User: A loop aspartate on my target, a Trichoderma 6-phosphogluconate dehydrogenase NADP-binding domain-containing protein, faces an antibody Fv's heavy chain.

Target: MGSNMALNLATYAERYHYPKLRVWNRTTTKAKDLAPGYHQIATSLYEVGSTCDIVHGCLANDDVALAVYRELFKIQNKGSIYVDHSTLYPTTSKMLQAEAKKNGVYFLSCPVFGPPAAAKSADLLIILSGDTEARGIVKAYLVPSLGKALVDCGEMTADGATLKLLGNNCILGTIELLSESFTLAEKANFNVDVFYNFILVSDTYVA

Starting Fv: VH: EVQLQQSGPVLVKPGASVKISCKASGYLPGDLKVHWVRQSNGKSLEWIGRISIIRGLTSYKHNFKDKASLTVDKSSSTAYMELHSLTSEDSAVYYCARASFYYWGQGTTLTVSS VL: QAVVTQESALTTSPGETVTLTCRSSTGAITTSHGVNWVQEKPDHLFTGLIAGTSYRFPGVPARFSGSLIGDKAALTITGAQTEDEAIYFCALFNNDLWVFGGGTKLTVL

Predicted complex (target, then binder):
Amino acid sequence: MGSNMALNLATYAERYHYPKLRVWNRTTTKAKDLAPGYHQIATSLYEVGSTCDIVHGCLANDDVALAVYRELFKIQNKGSIYVDHSTLYPTTSKMLQAEAKKNGVYFLSCPVFGPPAAAKSADLLIILSGDTEARGIVKAYLVPSLGKALVDCGEMTADGATLKLLGNNCILGTIELLSESFTLAEKANFNVDVFYNFILVSDTYVA
Amino acid sequence: EVQLQQSGPVLVKPGASVKISCKASGYLPGDLKVHWVRQSNGKSLEWIGRISIIRGLTSYKHNFKDKASLTVDKSSSTAYMELHSLTSEDSAVYYCARASFYYWGQGTTLTVSS
Amino acid sequence: QAVVTQESALTTSPGETVTLTCRSSTGAITTSHGVNWVQEKPDHLFTGLIAGTSYRFPGVPARFSGSLIGDKAALTITGAQTEDEAIYFCALFNNDLWVFGGGTKLTVL
């Protein structure tokens, strides 16, 4: 997920003659595994936070996100924007937004929907929330650089994070419902290929 | 290509104020900050301050806090520095810089003379 | 506040490796500082070389590299060329403030 987004951001940066994208990972070898492109490996978080006006993050969990963003915010490169693509609890996103404000920087919640293939093709569904002016700046390039559509959730980063969790719950619920239905088809000795085709055809008529 | 075009040379008397402009051409949507630097006697550089286009957040070096006022006009992609209460010690070449000092304007010569 | 000190002048020859240094009066320069290097060529032609201690800007030749050496920041030119004759400034970032060094005049003979 993160590597495909980084490559697409690097391509956008090259097209518009920005400096190369700086890429950092706590495990340096993961950053070096990124396919060649318009980027350079950063040696520290301080390099990223002190030299970049807009920082995109895609981090494993709330604890990692808290540690990384707090380190970046302490640099106090005032007026910088931090765009987080991680899936965080709404309370964590709210906390980071408040902490960013205390340090003169901006934290945006920007979770995404889509598989890794959609990340590669810049076809993600983007959810954006945070400071109104900061959102306006990043909206200008998030579609088309990372995604095909964007949902604006307003000024509270907790709302964007909440929408991500609600969407994930819908996805899990659909998988559970389908799993139960296929199990029933098997126990009833019903042809599961017929049921599969029925689902595909039914999805086509949803409007 | 990104270019920073500054306003022309200025000759003023002590006590005056002057406003220097810095217009960006080329596409810079991810470049949020404009720095102002002066070079005195063709030698040393002094960082004056920085303005962010997001909400006009400013930072000034302590000795320029009451000397300089930074503003930005996003619609014209132009940053401004107003210098107040000028003295002969303020005679210098003033530069704008962007993208973490990657791009520089051509400089604006300020001469304060009686 | 902080005073940033650089060599006033250095002389080198084409093909030689030369290292310019940048020192802070407030203590060691570490990874907790941002260090930028800027080149001034004749007629006030300024361009950025290095940001964040070691990031080289696009179009800057690979012979330029930035690093930390001991308590100082360094700009190294590996295989200096005659067109590298210029004045080189370091700038130190800390707590949303920048301080420039006095500049090093590099002569390439």

What surrounds it?

Reply: That is Asp53, numbering sequentially along each chain. Heavy-chain (HC) Asp31, Leu32 and Lys33 gather around it, while the light chain (LC) covers the target's Tyr46 helix and Pro19 loop. All structures and binding effects here are computed and would need experimental testing.

User: How does HC Y27D/L28I alter the interaction?

Reply: It is predicted to weaken greatly, with no reliable pose. HC Tyr27 rests against target Tyr16, and Leu28 grazes Tyr18. Trading an aromatic ring for a short acid may cost that packing, though either mutation could be responsible.

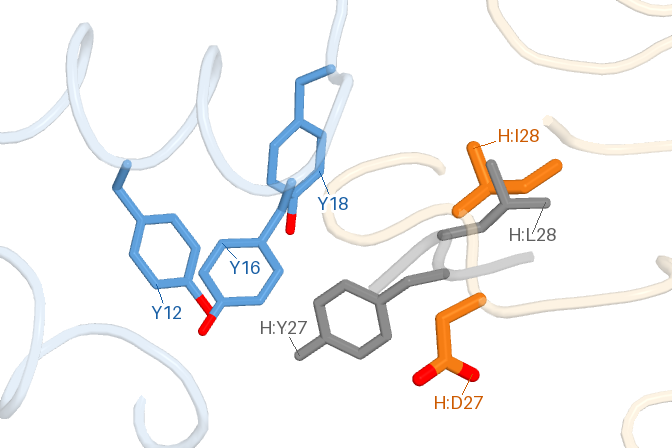
HC Y27D/L28I near target Tyr16 and Tyr18, with old side chains gray, new ones orange and target residues blue. Here and below, any dashes link polar atoms that lie close in one sampled model; only those that persist from model to model count as bonds in the text.

User: Is the target bound less tightly after HC K33Y/LC R56Y?

Reply: Yes, far less in the prediction, and the pose is uncertain. HC Lys33 hydrogen-bonds to target Asn77, Ser80 and the Lys78 backbone, an arrangement a rigid, neutral ring probably cannot reproduce. LC Arg56 only brushes target Gln40.

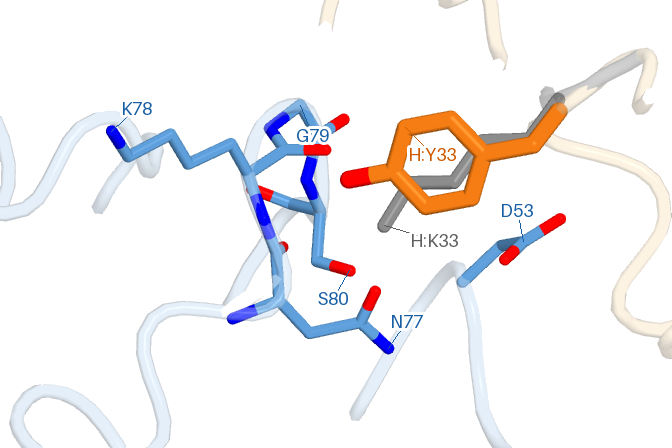
HC K33Y laid onto the earlier pose, beside target Asp53, Asn77 and Ser80.

User: Should HC S52Y bind worse than the best design so far?

Reply: Yes, much worse, with no dependable modelled pose. HC Ser52 just reaches target Gly79. Since this mutation stands alone, the likely reading is that tyrosine is too bulky beside that loop.

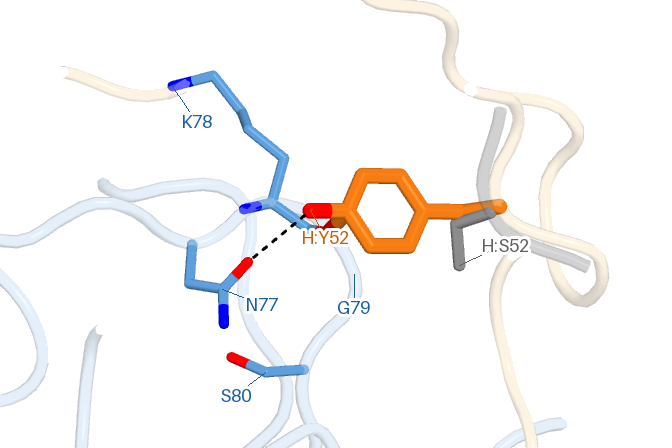
HC S52Y beside target Lys78 and Gly79.

User: Which binds tighter, HC L32Y/I54W/LC G34W or the best design so far?

Reply: The latter, by a wide predicted margin; the mutant has no trustworthy pose. HC Leu32 and Ile54 share a hydrophobic patch around target Ile81 and Ile137, and LC Gly34 lies near target Tyr46. Large aromatics may overcrowd any of these places.

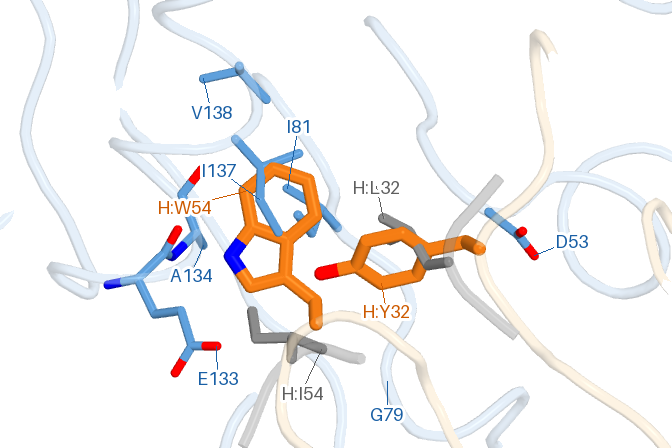
HC L32Y/I54W laid onto the earlier pose, near target Ile81 and Ile137.

User: Where does HC L32V/LC A51S/Y55D stand?

Reply: Far behind in predicted binding, without a settled pose. Valine shortens HC Leu32, serine puts a hydroxyl where LC Ala51 meets target Thr51, and aspartate removes the LC Tyr55 ring from target Pro19, Lys20, Arg22 and Gln40. Lost packing is a plausible cause.

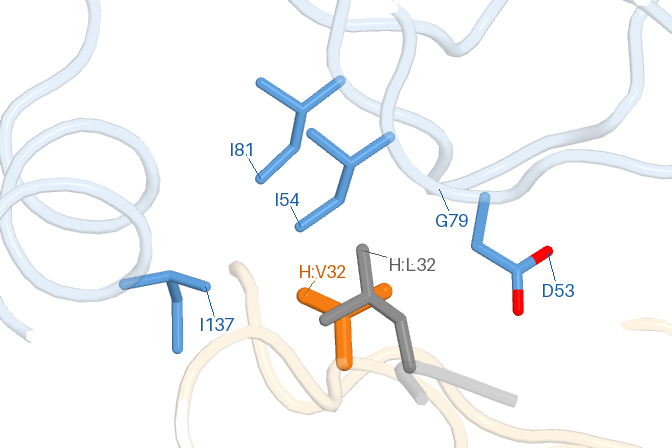
HC L32V near target Ile54, Ile81 and Ile137.

User: What does LC G34A do to the interaction?

Reply: It is predicted to strengthen it, making this the best design so far. Glycine hardly reaches target Tyr46, whereas alanine packs against it, apparently filling a small gap. LC Thr31 also gains a backbone hydrogen bond with target Ser44.

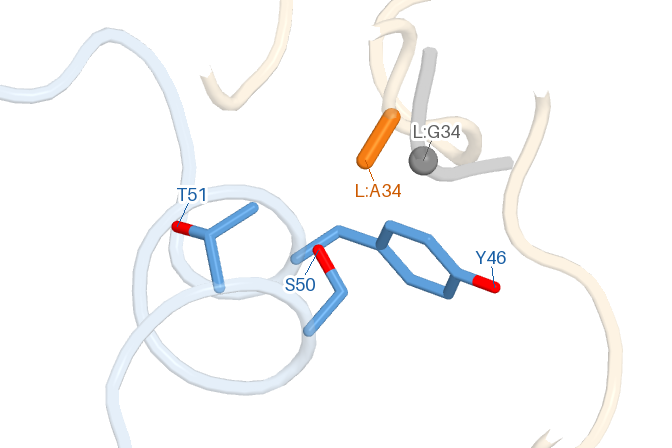
LC G34A beside target Tyr46, Ser50 and Thr51.

User: Does HC R55G/S100H/LC S32R loosen binding?

Reply: No, predicted binding tightens, and these mutations carry forward. HC Ser100 only skims target Thr51; the longer histidine packs there and hydrogen-bonds to its backbone and to Asp53. HC Lys33 gains a salt bridge with Asp53 too. Glycine gives up HC Arg55's salt bridge with target Asp131, and LC Arg32 makes only glancing contact. Histidine looks the likeliest contributor, but it is not isolated.

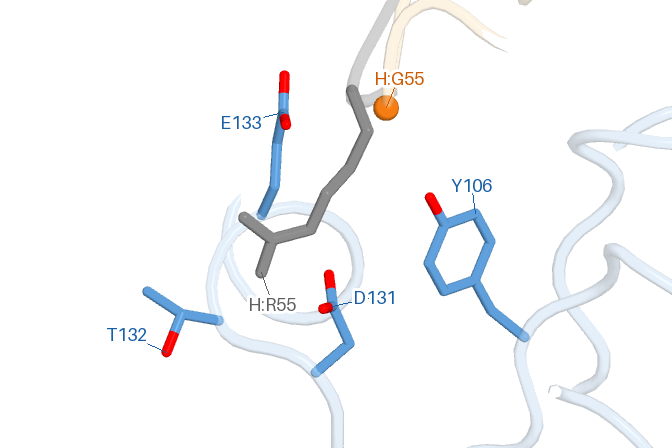
HC R55G near target Asp131 and Glu133.

User: Should HC G55P/LC R32N/Y55K bind worse than that design?

Reply: Yes, worse, by the prediction. HC Pro55 gains packing on target Tyr106, and LC Asn32 remains peripheral. LC Lys55 forms a salt bridge with target Glu47 but abandons the tyrosine's contacts with Pro19 and Lys20. The new charge pair may not repay the loss of a broad ring.

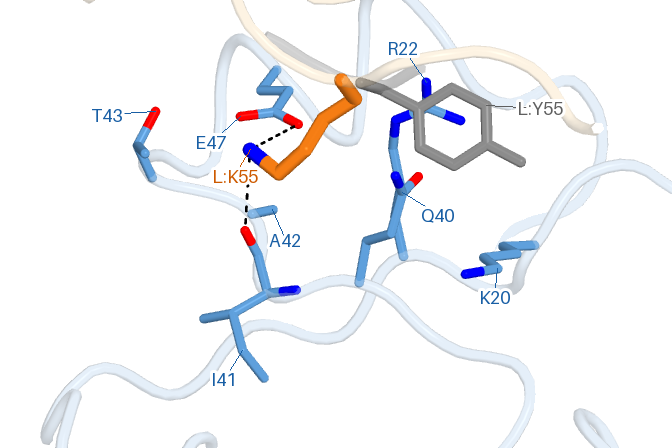
LC Y55K among target Lys20, Arg22, Gln40 and Glu47.

User: Compare HC D31Y/LC F93Y with the best design so far.

Reply: The mutant is predicted to bind tighter and takes over. HC Asp31 sits near the like-charged target Asp53; tyrosine removes that likely repulsion and packs on target Pro19. LC Tyr93 keeps phenylalanine's packing on target Tyr46, Ser50 and Ile75, while adding hydrogen bonds to the Ile75 and Gln76 backbone. Either mutation could help.

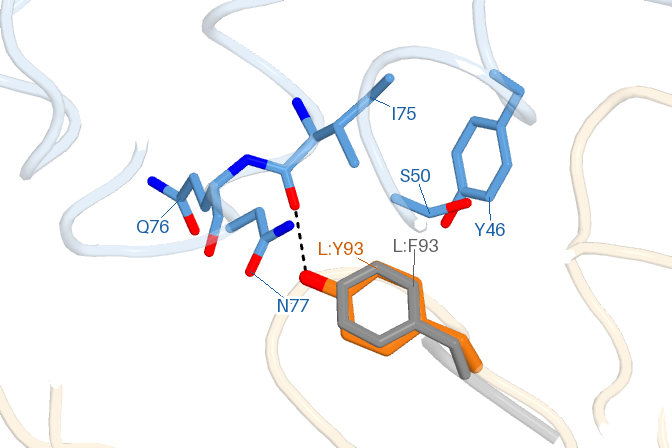
LC F93Y beside target Tyr46, Ile75 and Gln76.

User: Where does HC L32H/H100Y/LC G52F rank?

Reply: Far behind in the prediction, with no credible pose. Histidine brings polarity to HC Leu32's contact with target Ile81, tyrosine may disrupt HC His100's hydrogen bonds, and phenylalanine adds bulk near target Glu47 and Thr51. Their effects cannot be separated.

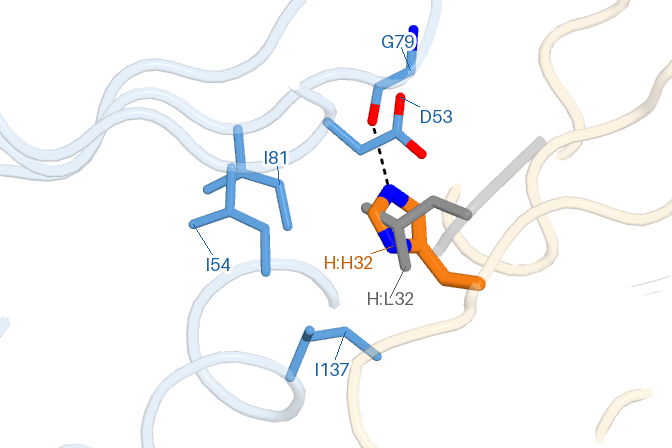
HC L32H near target Asp53 and Ile81.

User: How does HC K33R/S52R/LC Y93I change the interaction?

Reply: Predicted binding drops sharply, and the pose is unresolved. Arginine keeps HC Lys33's charge but may not fit its hydrogen-bond network. HC Ser52 again becomes bulky beside target Gly79, and isoleucine lacks LC Tyr93's ring and hydroxyl.

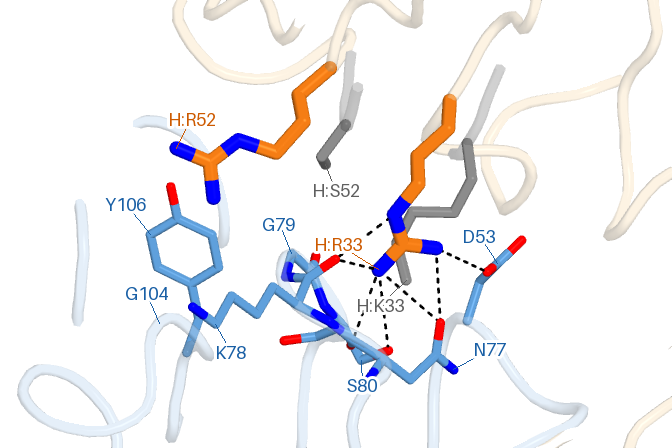
HC K33R/S52R near target Asp53, Lys78 and Gly79.

User: Is the target held less tightly after LC A34L/Y93V?

Reply: Yes, far less, as modelled. LC Leu34 packs on target Glu47 and Thr51 instead of Tyr46. LC Val93 scarcely reaches Tyr46 and loses the tyrosine's hydrogen bonds. HC Lys33 also sheds contacts, suggesting the disturbance spreads across the interface.

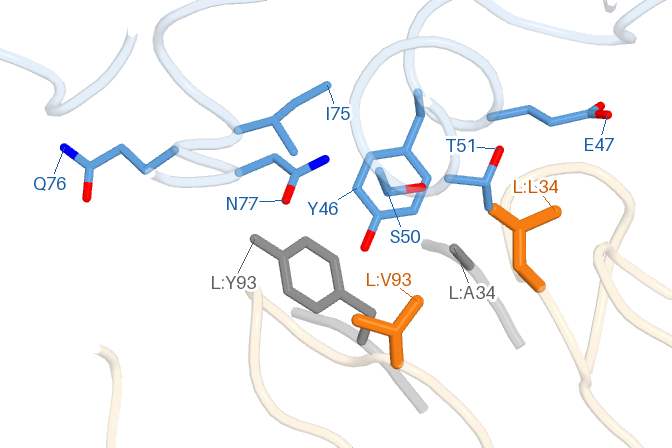
LC A34L/Y93V around target Tyr46, Glu47 and Thr51.

User: Should HC Y31G bind worse than the best design so far?

Reply: Yes, it is expected to. Glycine loses HC Tyr31's packing on target Pro19, although LC Pro58 regains contact there. Both residues are neutral, so the ring seems to offer something beyond removing the original aspartate's charge.

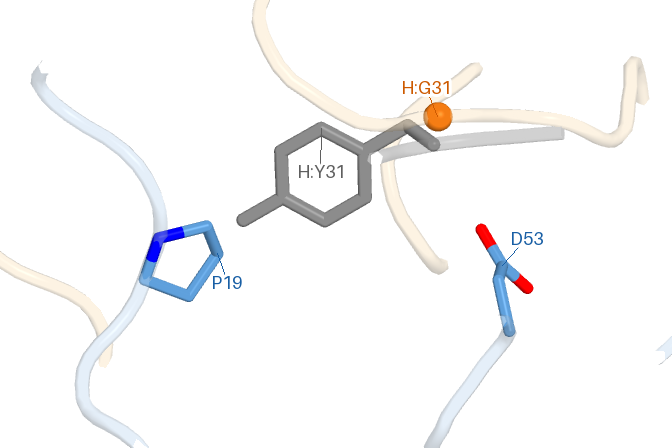
HC Y31G near target Pro19 and Asp53.

User: Which binds tighter, HC L57I/LC Y93Q or the best design so far?

Reply: The best design so far, in the prediction. HC Ile57 keeps leucine's contacts with target Lys78 and Tyr106 but loses Gly104. LC Gln93 packs only on target Ser50, without the tyrosine's backbone hydrogen bonds, so polarity alone probably cannot replace the ring.

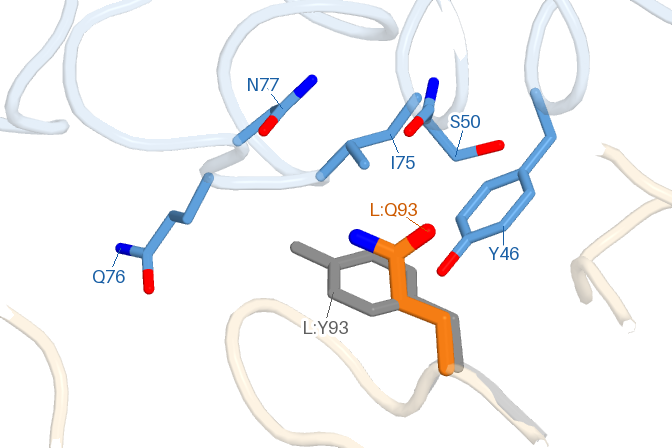
LC Y93Q near target Tyr46, Ser50 and Ile75.

User: Where does HC T58K/LC R32L/S54R stand?

Reply: Behind, in predicted binding. HC position 58 and LC position 32 stay marginal. LC Arg54 retains serine's backbone hydrogen bond with target Gln40 and adds packing on Thr43. LC Asn95 loses a hydrogen bond to target Tyr46 while LC Tyr55 regains one to Lys20, so the contacts do not clearly explain the decline.

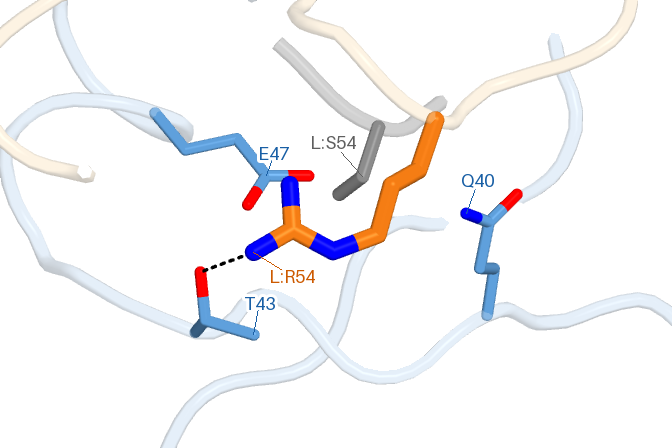
LC S54R near target Gln40, Thr43 and Glu47.

User: Which design is best overall?

Reply: The one carrying HC D31Y/R55G/S100H and LC S32R/G34A/F93Y. Its modelled interface is confident, and it is predicted to bind far better than the start.

Final Fv: VH: EVQLQQSGPVLVKPGASVKISCKASGYLPGYLKVHWVRQSNGKSLEWIGRISIIGGLTSYKHNFKDKASLTVDKSSSTAYMELHSLTSEDSAVYYCARAHFYYWGQGTTLTVSS VL: QAVVTQESALTTSPGETVTLTCRSSTGAITTRHAVNWVQEKPDHLFTGLIAGTSYRFPGVPARFSGSLIGDKAALTITGAQTEDEAIYFCALYNNDLWVFGGGTKLTVL

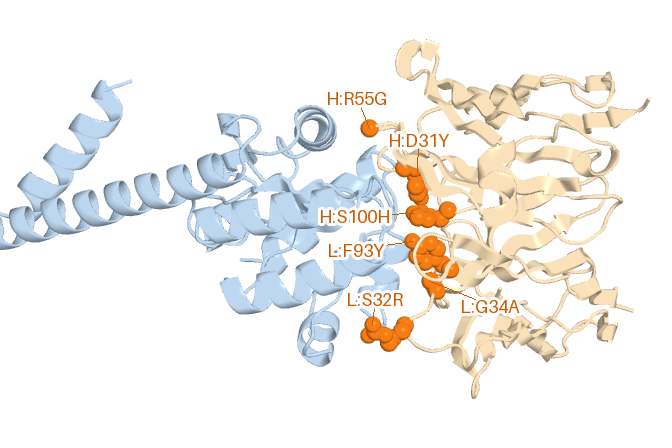
The final complex, with the target pale blue, the binder pale orange and side chains that differ from the start as orange spheres.

User: What does this target want from a binder?

Reply: Around target Asp53, the predictions favor hydrogen-bond donors, HC Lys33 and His100, with a ring at HC position 31 reaching target Pro19. They favor aliphatic HC Leu32, Ile54 and Leu57 across the surface around target Ile81 and Tyr106. Beside target Tyr46, they favor a small LC Ala34 and an aromatic LC Tyr93, with LC Tyr55 lying across target Lys20, Arg22 and Gln40.

They disfavor bulk at HC position 52 and glycine at HC position 31. Less certainly, because these mutations come in groups, they argue against an acid beside Asp53, large residues at LC position 34, replacing HC Leu32 or Lys33, and removing the rings at LC positions 55 and 93.